User: The target is a carboxymuconolactone decarboxylase-like domain-containing protein from an Actinomycetes bacterium.

Target sequence: MRHTSIRGAVMDKAVGDEMWRQVMNSAPPSRTDEGGFLDLTKDHVFGEIWSRPELSVRDRRLVSLTCTAFSPGPALAIHVENALVSGDLDVAAIEAWIVHLAHYAGWPIAANVYTVTRPVIAKFNASAAGGAVT

Starting nanobody, numbered sequentially: QVQLVESGGGLVQAEGSLRLSCLVSGDVSMNHNMGWYRQAPGKQREFVARIYYNGSLEYADSVRGRFTISKDNSKKTLYLQMGSLQPEDTAVYYCRLNVNPGYWGQGTQVTVSS

Predicted starting complex, target first:
């Protein structure tokens, strides 16, 4: 069963939850009955926009990564980690993206992205080593 | 070529236990998210449990407290320990490696008799 959407299209909450898991590599936040910010993020952003077929999830990550490069806060590191963990972009692709960014957005912005990205790559590579059974 | 092979399914009485295994083979590391899904006859495939690459765990409400997901990176194996099994848990259980493109195992049948 689907609910009436803001644009007249029905949003599927299960689709949004699964897309969140794929993109954000975490359990979706708990829902509220009010349709507030987090509910709209899950149901509209992930359930509708990220789920559209015209761009792949990989392509959408490149858009999101580039946009977060211009904003302060933790989003850049989160999206770099998520791109690596999903396998949508490997380390070589992230490094190439930084170089490409430098030539269009300028070296100071790309240098910050490089600095943020290095510990994320190191953490990702370290997680490939053997680990305890949980 | 990446391949996932499930094992450990079978017939078990209600309140019983089973341990499923999923062996990951091929040129892929274990630093990705992995999970278990299930599909009962006539139903859509549904999420059961996920282990995130950072060690965080997620469970469907219907299995929380009864099932435990774990992995062993050195053996390239994902596990699902299933306890307090009920007839409603009867399904084909699938292992998933969450990469792009994603990989699924062939599935292993779990049948819980009353």
């Amino acid at each position: 069963m689907r609910h009436t959407s803001i644009r007249g299209a029905v949003m599927d909450k299960a689709v949004g939850d699964e897309m969140w898991r794929q993109v954000m590599n975490s359990a979706p936040p708990s829902r509220t009955d009010e349709g507030g910010f987090l509910d709209l993020t899950k149901d509209h952003v992930f359930g509708e926009i990220w789920s559209r077929p015209e761009l792949s999830v990989r392509d959408r990550r490149l858009v999101s990564l580039t946009c977060t490069a211009f904003s302060p806060g933790p989003a850049l590191a989160i999206h770099v980690e998520n791109a690596l963990v999903s396998g949508d972009l490997d380390v070589a692709a992230i490094e190439a993206w930084i170089v490409h960014l430098a030539h269009y957005a300028g070296w100071p912005i790309a240098a910050n992205v490089y600095t943020v990205t290095r510990p994320v790559i190191a953490k990702f590579n370290a997680s490939a080593a053997g680990g305890a059974v949980t | 070529q990446v391949q996932l092979v499930e094992s450990g399914g079978g017939l078990v009485q209600a309140e019983g236990s089973l341990r499923l295994s999923c062996l990951v083979s091929g040129d892929v590391s274990m630093n990705h998210n992995m999970g278990w899904y299930r599909q009962a006859p006539g139903k859509q495939r549904e999420f059961v449990a996920r282990i995130y690459y950072n060690g965080s765990l997620e469970y469907a409400d219907s299995v929380r407290g009864r099932f435990t997901i774990s992995k062993d990176n050195s053996k390239k194996t994902l596990y699902l320990q299933m306890g307090s099994l009920q007839p409603e848990d009867t399904a084909v259980y699938y292992c998933r490696l969450n990469v792009n493109p994603g990989y699924w195992g062939q599935g292993t049948q779990v049948t819980v008799s009353s």

Reply: Every structure and binding outcome discussed here is computed rather than measured.

User: What happens with arginine in place of the binder's Asn33, lysine in place of Arg50 and tryptophan in place of Tyr52? Asn33 hydrogen-bonds to target Asn25, Arg50 lies against target Arg21, and Tyr52 contacts the target's Asn25–Ala27 loop.

Reply: This variant ranks far lower than the starting design, which remains the baseline. No reliable pose emerges. Arginine may be too long to replace Asn33, but the mutations cannot be judged separately.

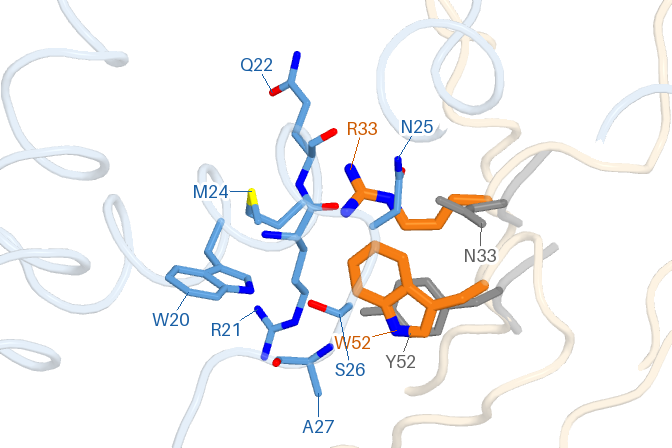
Tryptophan 52 and arginine 33, overlaid on the earlier pose near target Arg21 and Asn25, with old side chains gray, new ones orange and target residues blue. The close-ups each come from a single predicted structure, whose polar contacts are dashed; the text goes by what most predictions agree on, which may be fewer bonds.

User: What about tryptophan in place of Tyr52 again, with serine in place of Met30, which has no stable contact?

Reply: The pair is predicted to boost binding and becomes the baseline. Ser30 hydrogen-bonds to the backbone of target Ser127. Trp52 covers target Arg21 as well as the loop, although tyrosine's hydrogen bonds and some framework contacts disappear. The broader ring may suit this surface, but either mutation could supply the gain.

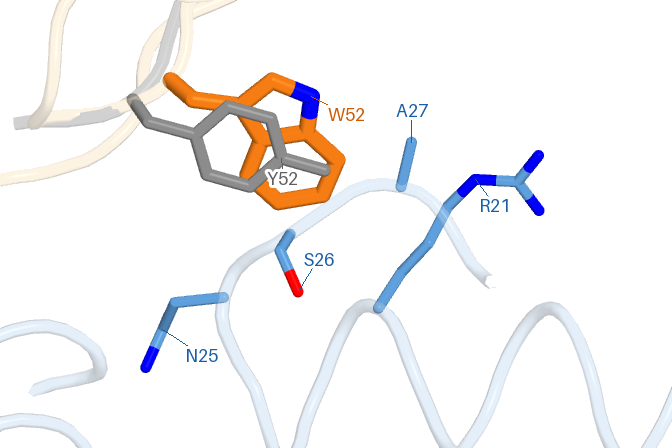
Tryptophan in place of Tyr52, beside target Arg21, Asn25, Ser26 and Ala27.

User: Suppose methionine returns in place of Ser30, with asparagine in place of Trp52 and alanine in place of Val99, which rests on target Ser86?

Reply: That ranks worse, so the baseline stands. The pose shifts and framework contacts return, but Met30 loses the hydrogen bond and Ala99 only grazes Ser86. Asn52 just bonds to the backbone of target Asn25. Reduced packing probably contributes.

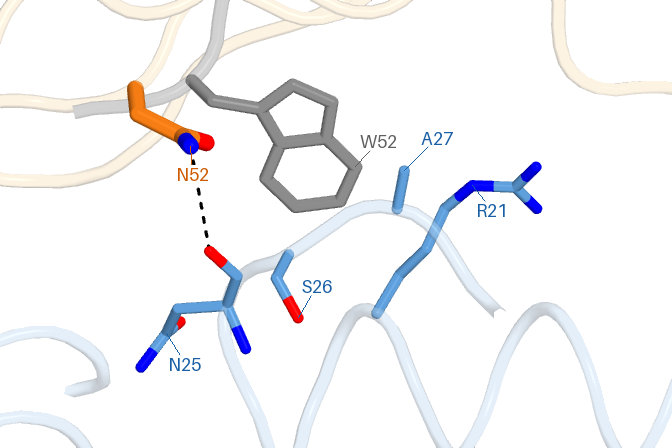
Asparagine in place of Trp52, near target Arg21 and Asn25–Ala27.

User: How about alanine in place of Ser29, glycine in place of Arg50 and tryptophan in place of Glu58? Ser29 touches target Ala128, while Arg50 sits near target Arg21 and Glu58 forms a salt bridge with it.

Reply: The variant falls far behind in the prediction and is dropped. Its placement is uncertain, but losing the acid that pairs with Arg21 is a plausible cause.

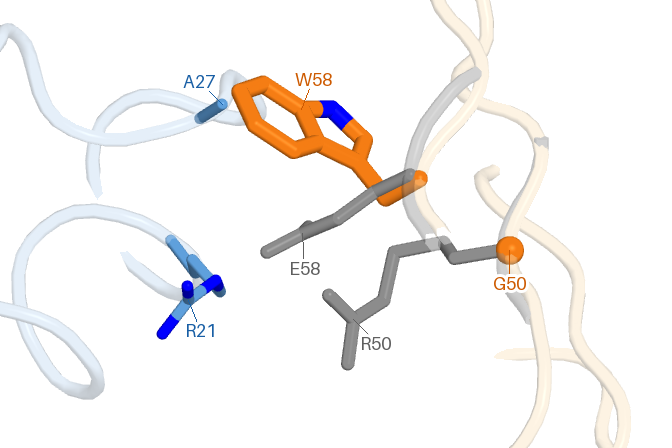
Tryptophan 58 and glycine 50, overlaid on the earlier pose near target Arg21 and Ala27.

User: And asparagine in place of Ser30, arginine in place of Tyr53 and histidine in place of Asn100? On the target, Ser30 bonds to Ser127, Tyr53 packs against Asn25, Glu81 and Val85, and Asn100 hydrogen-bonds to Ser86 and Asp88.

Reply: Predicted binding is much worse, and the baseline holds. There is no trustworthy pose to inspect, though arginine may be a poor substitute for a flat ring against Val85.

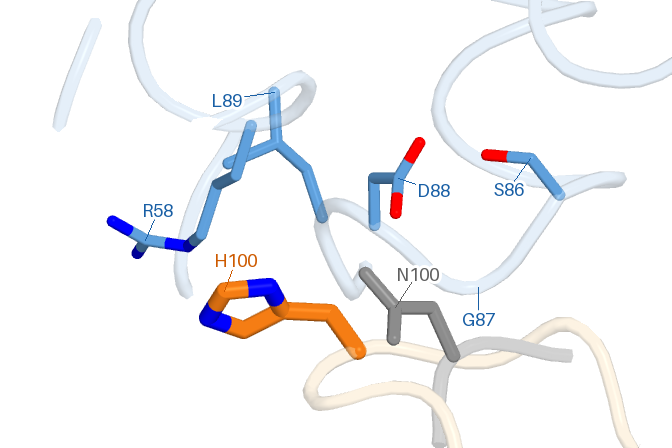
Histidine in place of Asn100, near target Ser86, Gly87 and Asp88.

User: What of aspartate in place of Ser30, serine in place of Arg50 and phenylalanine in place of Tyr53, at those same contact sites?

Reply: The ranking is essentially unchanged, and the baseline stays. Phe53 keeps tyrosine's packing, suggesting that the ring matters more than the hydroxyl. Asp30 merely brushes target Gly130, Ser50 makes no lasting contact, and framework contacts reappear. Losing the repulsion between Arg50 and target Arg21 brings no net gain in this combination.

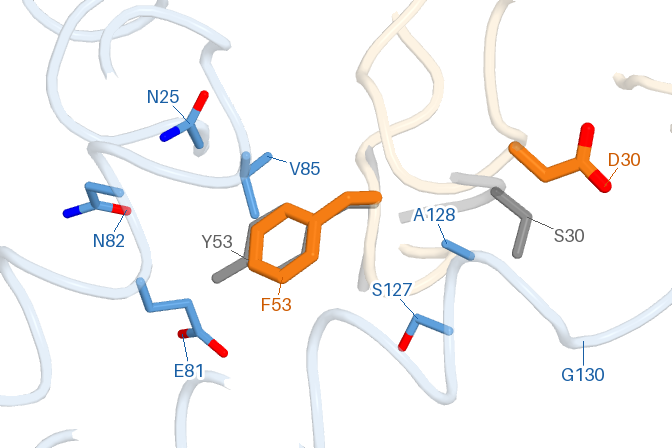
Phenylalanine 53 and aspartate 30, with target Asn25, Glu81, Val85, Ser127 and Gly130.

User: What about methionine in place of Tyr53, the ring against target Val85, and arginine in place of Asn98, which grazes target Val85 and Ser86?

Reply: These are predicted to diminish binding sharply and are not kept. No dependable pose results. Flexible methionine may fail to reproduce the ring's packing, or Arg98 may crowd the interface.

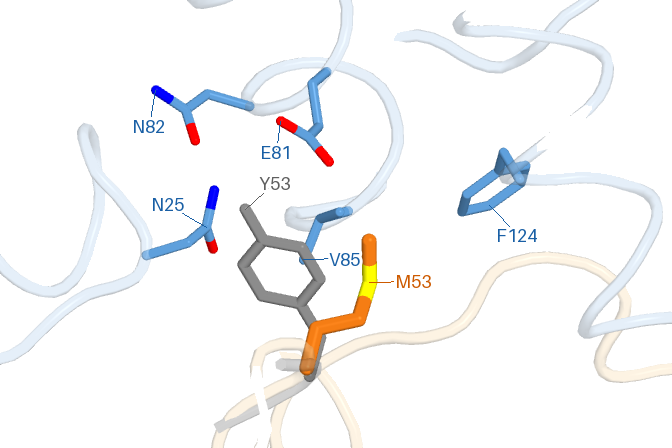
Methionine in place of Tyr53, overlaid on the earlier pose near target Asn25, Glu81 and Val85.

User: Consider arginine in place of His32, isoleucine in place of Val99 and arginine in place of Asn100. On the target, His32 bonds to Val85's backbone and touches Phe124, Val99 rests on Ser86, and Asn100 bonds to Ser86 and Asp88.

Reply: This variant ranks higher and takes over as the baseline. Arg32 hydrogen-bonds to the backbones of target Leu84 and Val85, near a helix end, where exposed carbonyls generally welcome a positive group. Ile99 still rests on Ser86. Arg100 keeps the backbone bond to Ser86 and forms a salt bridge with Asp88, despite the target's positive Arg61 nearby. The added polar contacts may explain the gain, though no mutation is isolated.

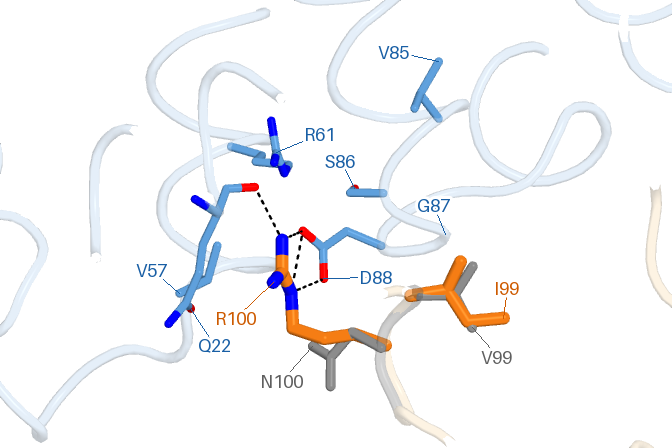
Arginine 100 and isoleucine 99, with target Arg61, Ser86 and Asp88.

User: What follows from leucine in place of Ser29, tyrosine in place of Asn33 and serine in place of Trp52? They currently contact the target's Ala128, Asn25 and Arg21-plus-loop surface, respectively.

Reply: The result ranks far worse and is set aside. With no convincing pose, I can only infer that serine covers too little surface or that tyrosine disrupts the bond to Asn25.

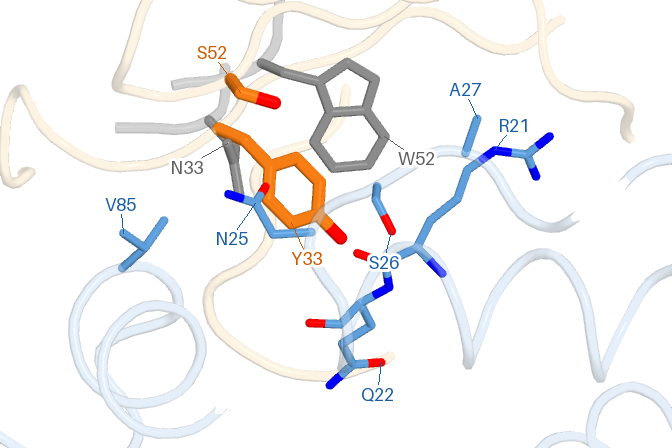
Tyrosine 33 and serine 52, near target Arg21 and Asn25–Ala27.

User: And aspartate in place of Asn33, aspartate in place of Glu58 and threonine in place of Ile99? Their target partners are Asn25, Arg21 and Ser86, in that order.

Reply: The baseline stays far ahead in the prediction, and the variant has no well-defined pose. Even modest substitutions can matter: Asp33 lacks the amide's hydrogen-bond donor, Asp58 may not reach Arg21, and Thr99 offers less nonpolar surface.

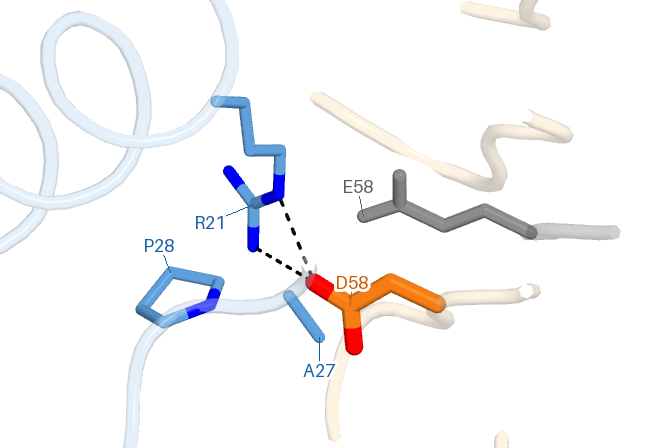
Aspartate in place of Glu58, near target Arg21, Ala27 and Pro28.

User: How about glutamate in place of Asp27, phenylalanine in place of Ser29 and threonine in place of Leu57? Only Ser29 has a steady contact, with target Ala128.

Reply: This combination is predicted to bind better and is the new baseline. None of the new side chains touches the target consistently, although binder Asn31 picks up a hydrogen bond to the backbone of target Phe124. The effect may be indirect, through loop shape.

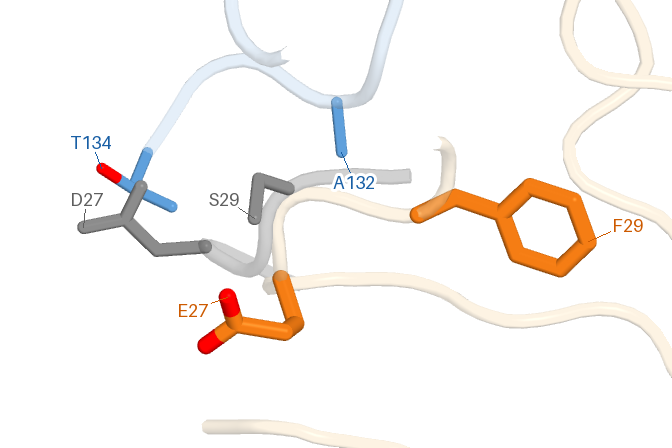
Glutamate 27 and phenylalanine 29 near target Ala132 and Thr134, with the old binder overlaid on the new pose.

User: What about leucine in place of Gly26, methionine in place of Arg32 and valine in place of Tyr53? Gly26 has no stable contact. Arg32 bonds to target Leu84 and Val85, and Tyr53 packs as before while hydrogen-bonding to target Glu81.

Reply: It ranks much lower, leaving the baseline in place. The pose is unreliable, but methionine cannot donate arginine's hydrogen bonds and valine lacks the ring, so both are suspects.

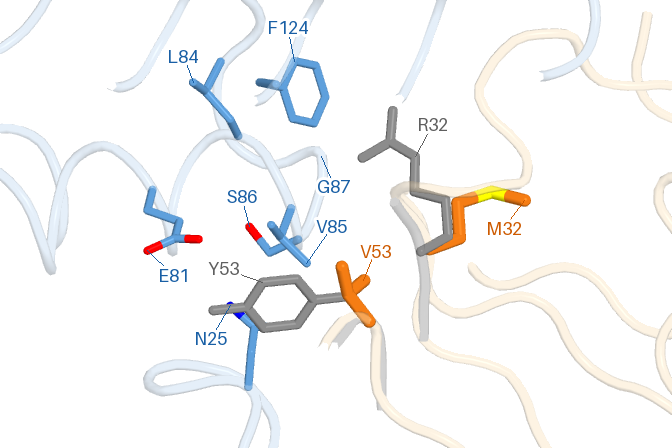
Valine 53 and methionine 32, overlaid on the earlier pose near target Glu81, Leu84 and Val85.

User: Suppose we put lysine in place of Arg32, proline in place of Asn33 and phenylalanine in place of Ile99, giving up the side chains that meet target Leu84 and Val85, Asn25, and Ser86?

Reply: Binding is predicted to diminish greatly, so none is kept. No credible pose is found. Proline removes the side chain that bonds to Asn25 and may distort the backbone. Every variant altering Asn33 has fared badly, though always with other mutations present.

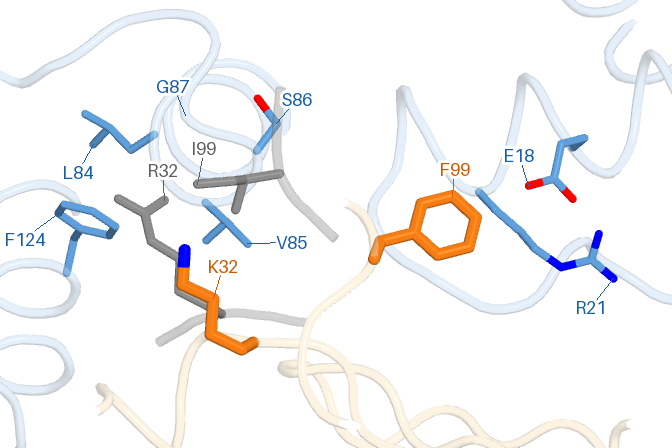
Lysine 32 and phenylalanine 99, near target Leu84, Val85 and Ser86.

User: And leucine in place of Met34, glutamate in place of Asn98 and aspartate in place of Gly102? None currently makes a steady target contact.

Reply: The variant comes out ahead in the prediction and becomes the baseline. The new residues make no steady contact either, while binder Asn31 gains packing against target Ala128. The contacts leave the improvement largely unexplained.

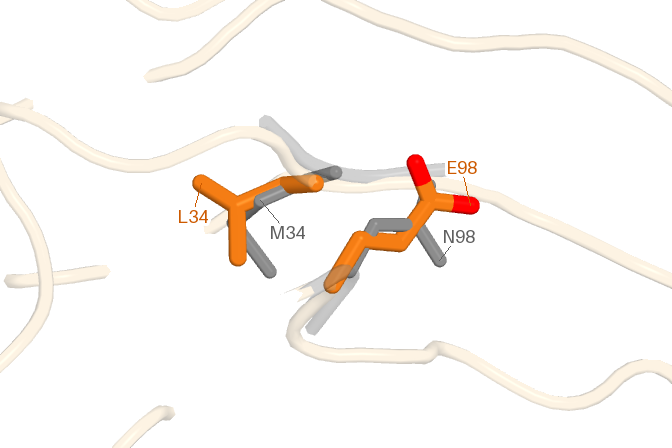
Leucine 34 and glutamate 98, with no target residue close enough to be drawn.

User: What about glutamine in place of Asn31, lysine in place of Arg32 and glutamate in place of Arg100? On the target, Asn31 contacts Phe124, Ser127 and Ala128, and Arg32 bonds to Leu84 and Val85. Arg100 now reaches Gln22 and Val57 as well as Ser86 and Asp88.

Reply: This ranks far worse and is discarded. Gln31 preserves asparagine's contacts, but Lys32 loses the bond to Leu84, and Glu100 retains only a faint touch on Ser86. Replacing the salt bridge with a negative charge near Asp88 probably contributes.

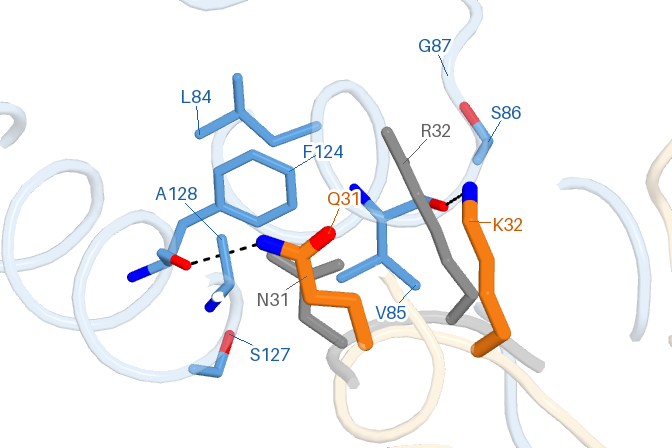
Glutamine 31 and lysine 32, with target Leu84, Val85, Phe124, Ser127 and Ala128.

User: Which design is best overall?

Reply: The baseline that gained Leu34, Glu98 and Asp102. It also carries Glu27, Phe29, Ser30, Arg32, Trp52, Thr57, Ile99 and Arg100. It ranks far higher than the starting design, and its predicted interface is confident.

Final sequence: QVQLVESGGGLVQAEGSLRLSCLVSGEVFSNRNLGWYRQAPGKQREFVARIWYNGSTEYADSVRGRFTISKDNSKKTLYLQMGSLQPEDTAVYYCRLEIRPDYWGQGTQVTVSS

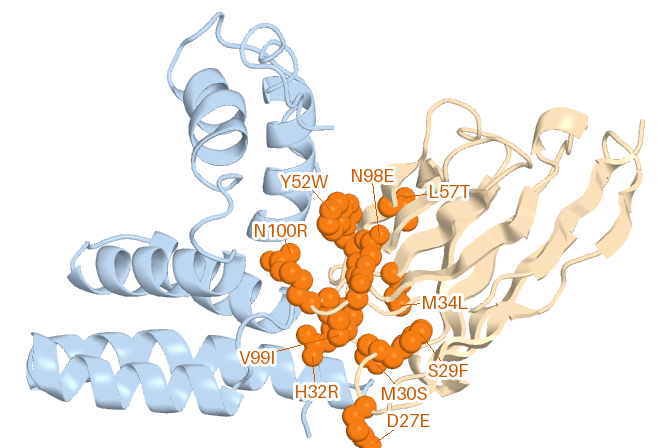
The final complex, with the target pale blue, the binder pale orange and side chains that differ from the start as orange spheres.

User: What does this target want from a binder?

Reply: The predictions favor aromatic packing surrounded by well-placed polar groups. Binder Trp52 covers target Arg21, Asn25 and Ser26, while tyrosine or phenylalanine at 53 lies against target Asn25, Glu81 and Val85. Binder Asn33 hydrogen-bonds to target Asn25, and the amide at 31 bonds to target Phe124's backbone.

They also favor arginine at 32 for the backbone of target Leu84 and Val85, a branched hydrophobic residue at 99 against target Ser86, and complementary charges: binder Glu58 for target Arg21, and binder Arg100 for target Asp88.

They argue against losing the ring at 52 or 53, replacing Asn33 or Glu58, putting lysine or methionine at 32, or placing an acid at 100. Because the mutations came in groups, each of these preferences is an inference.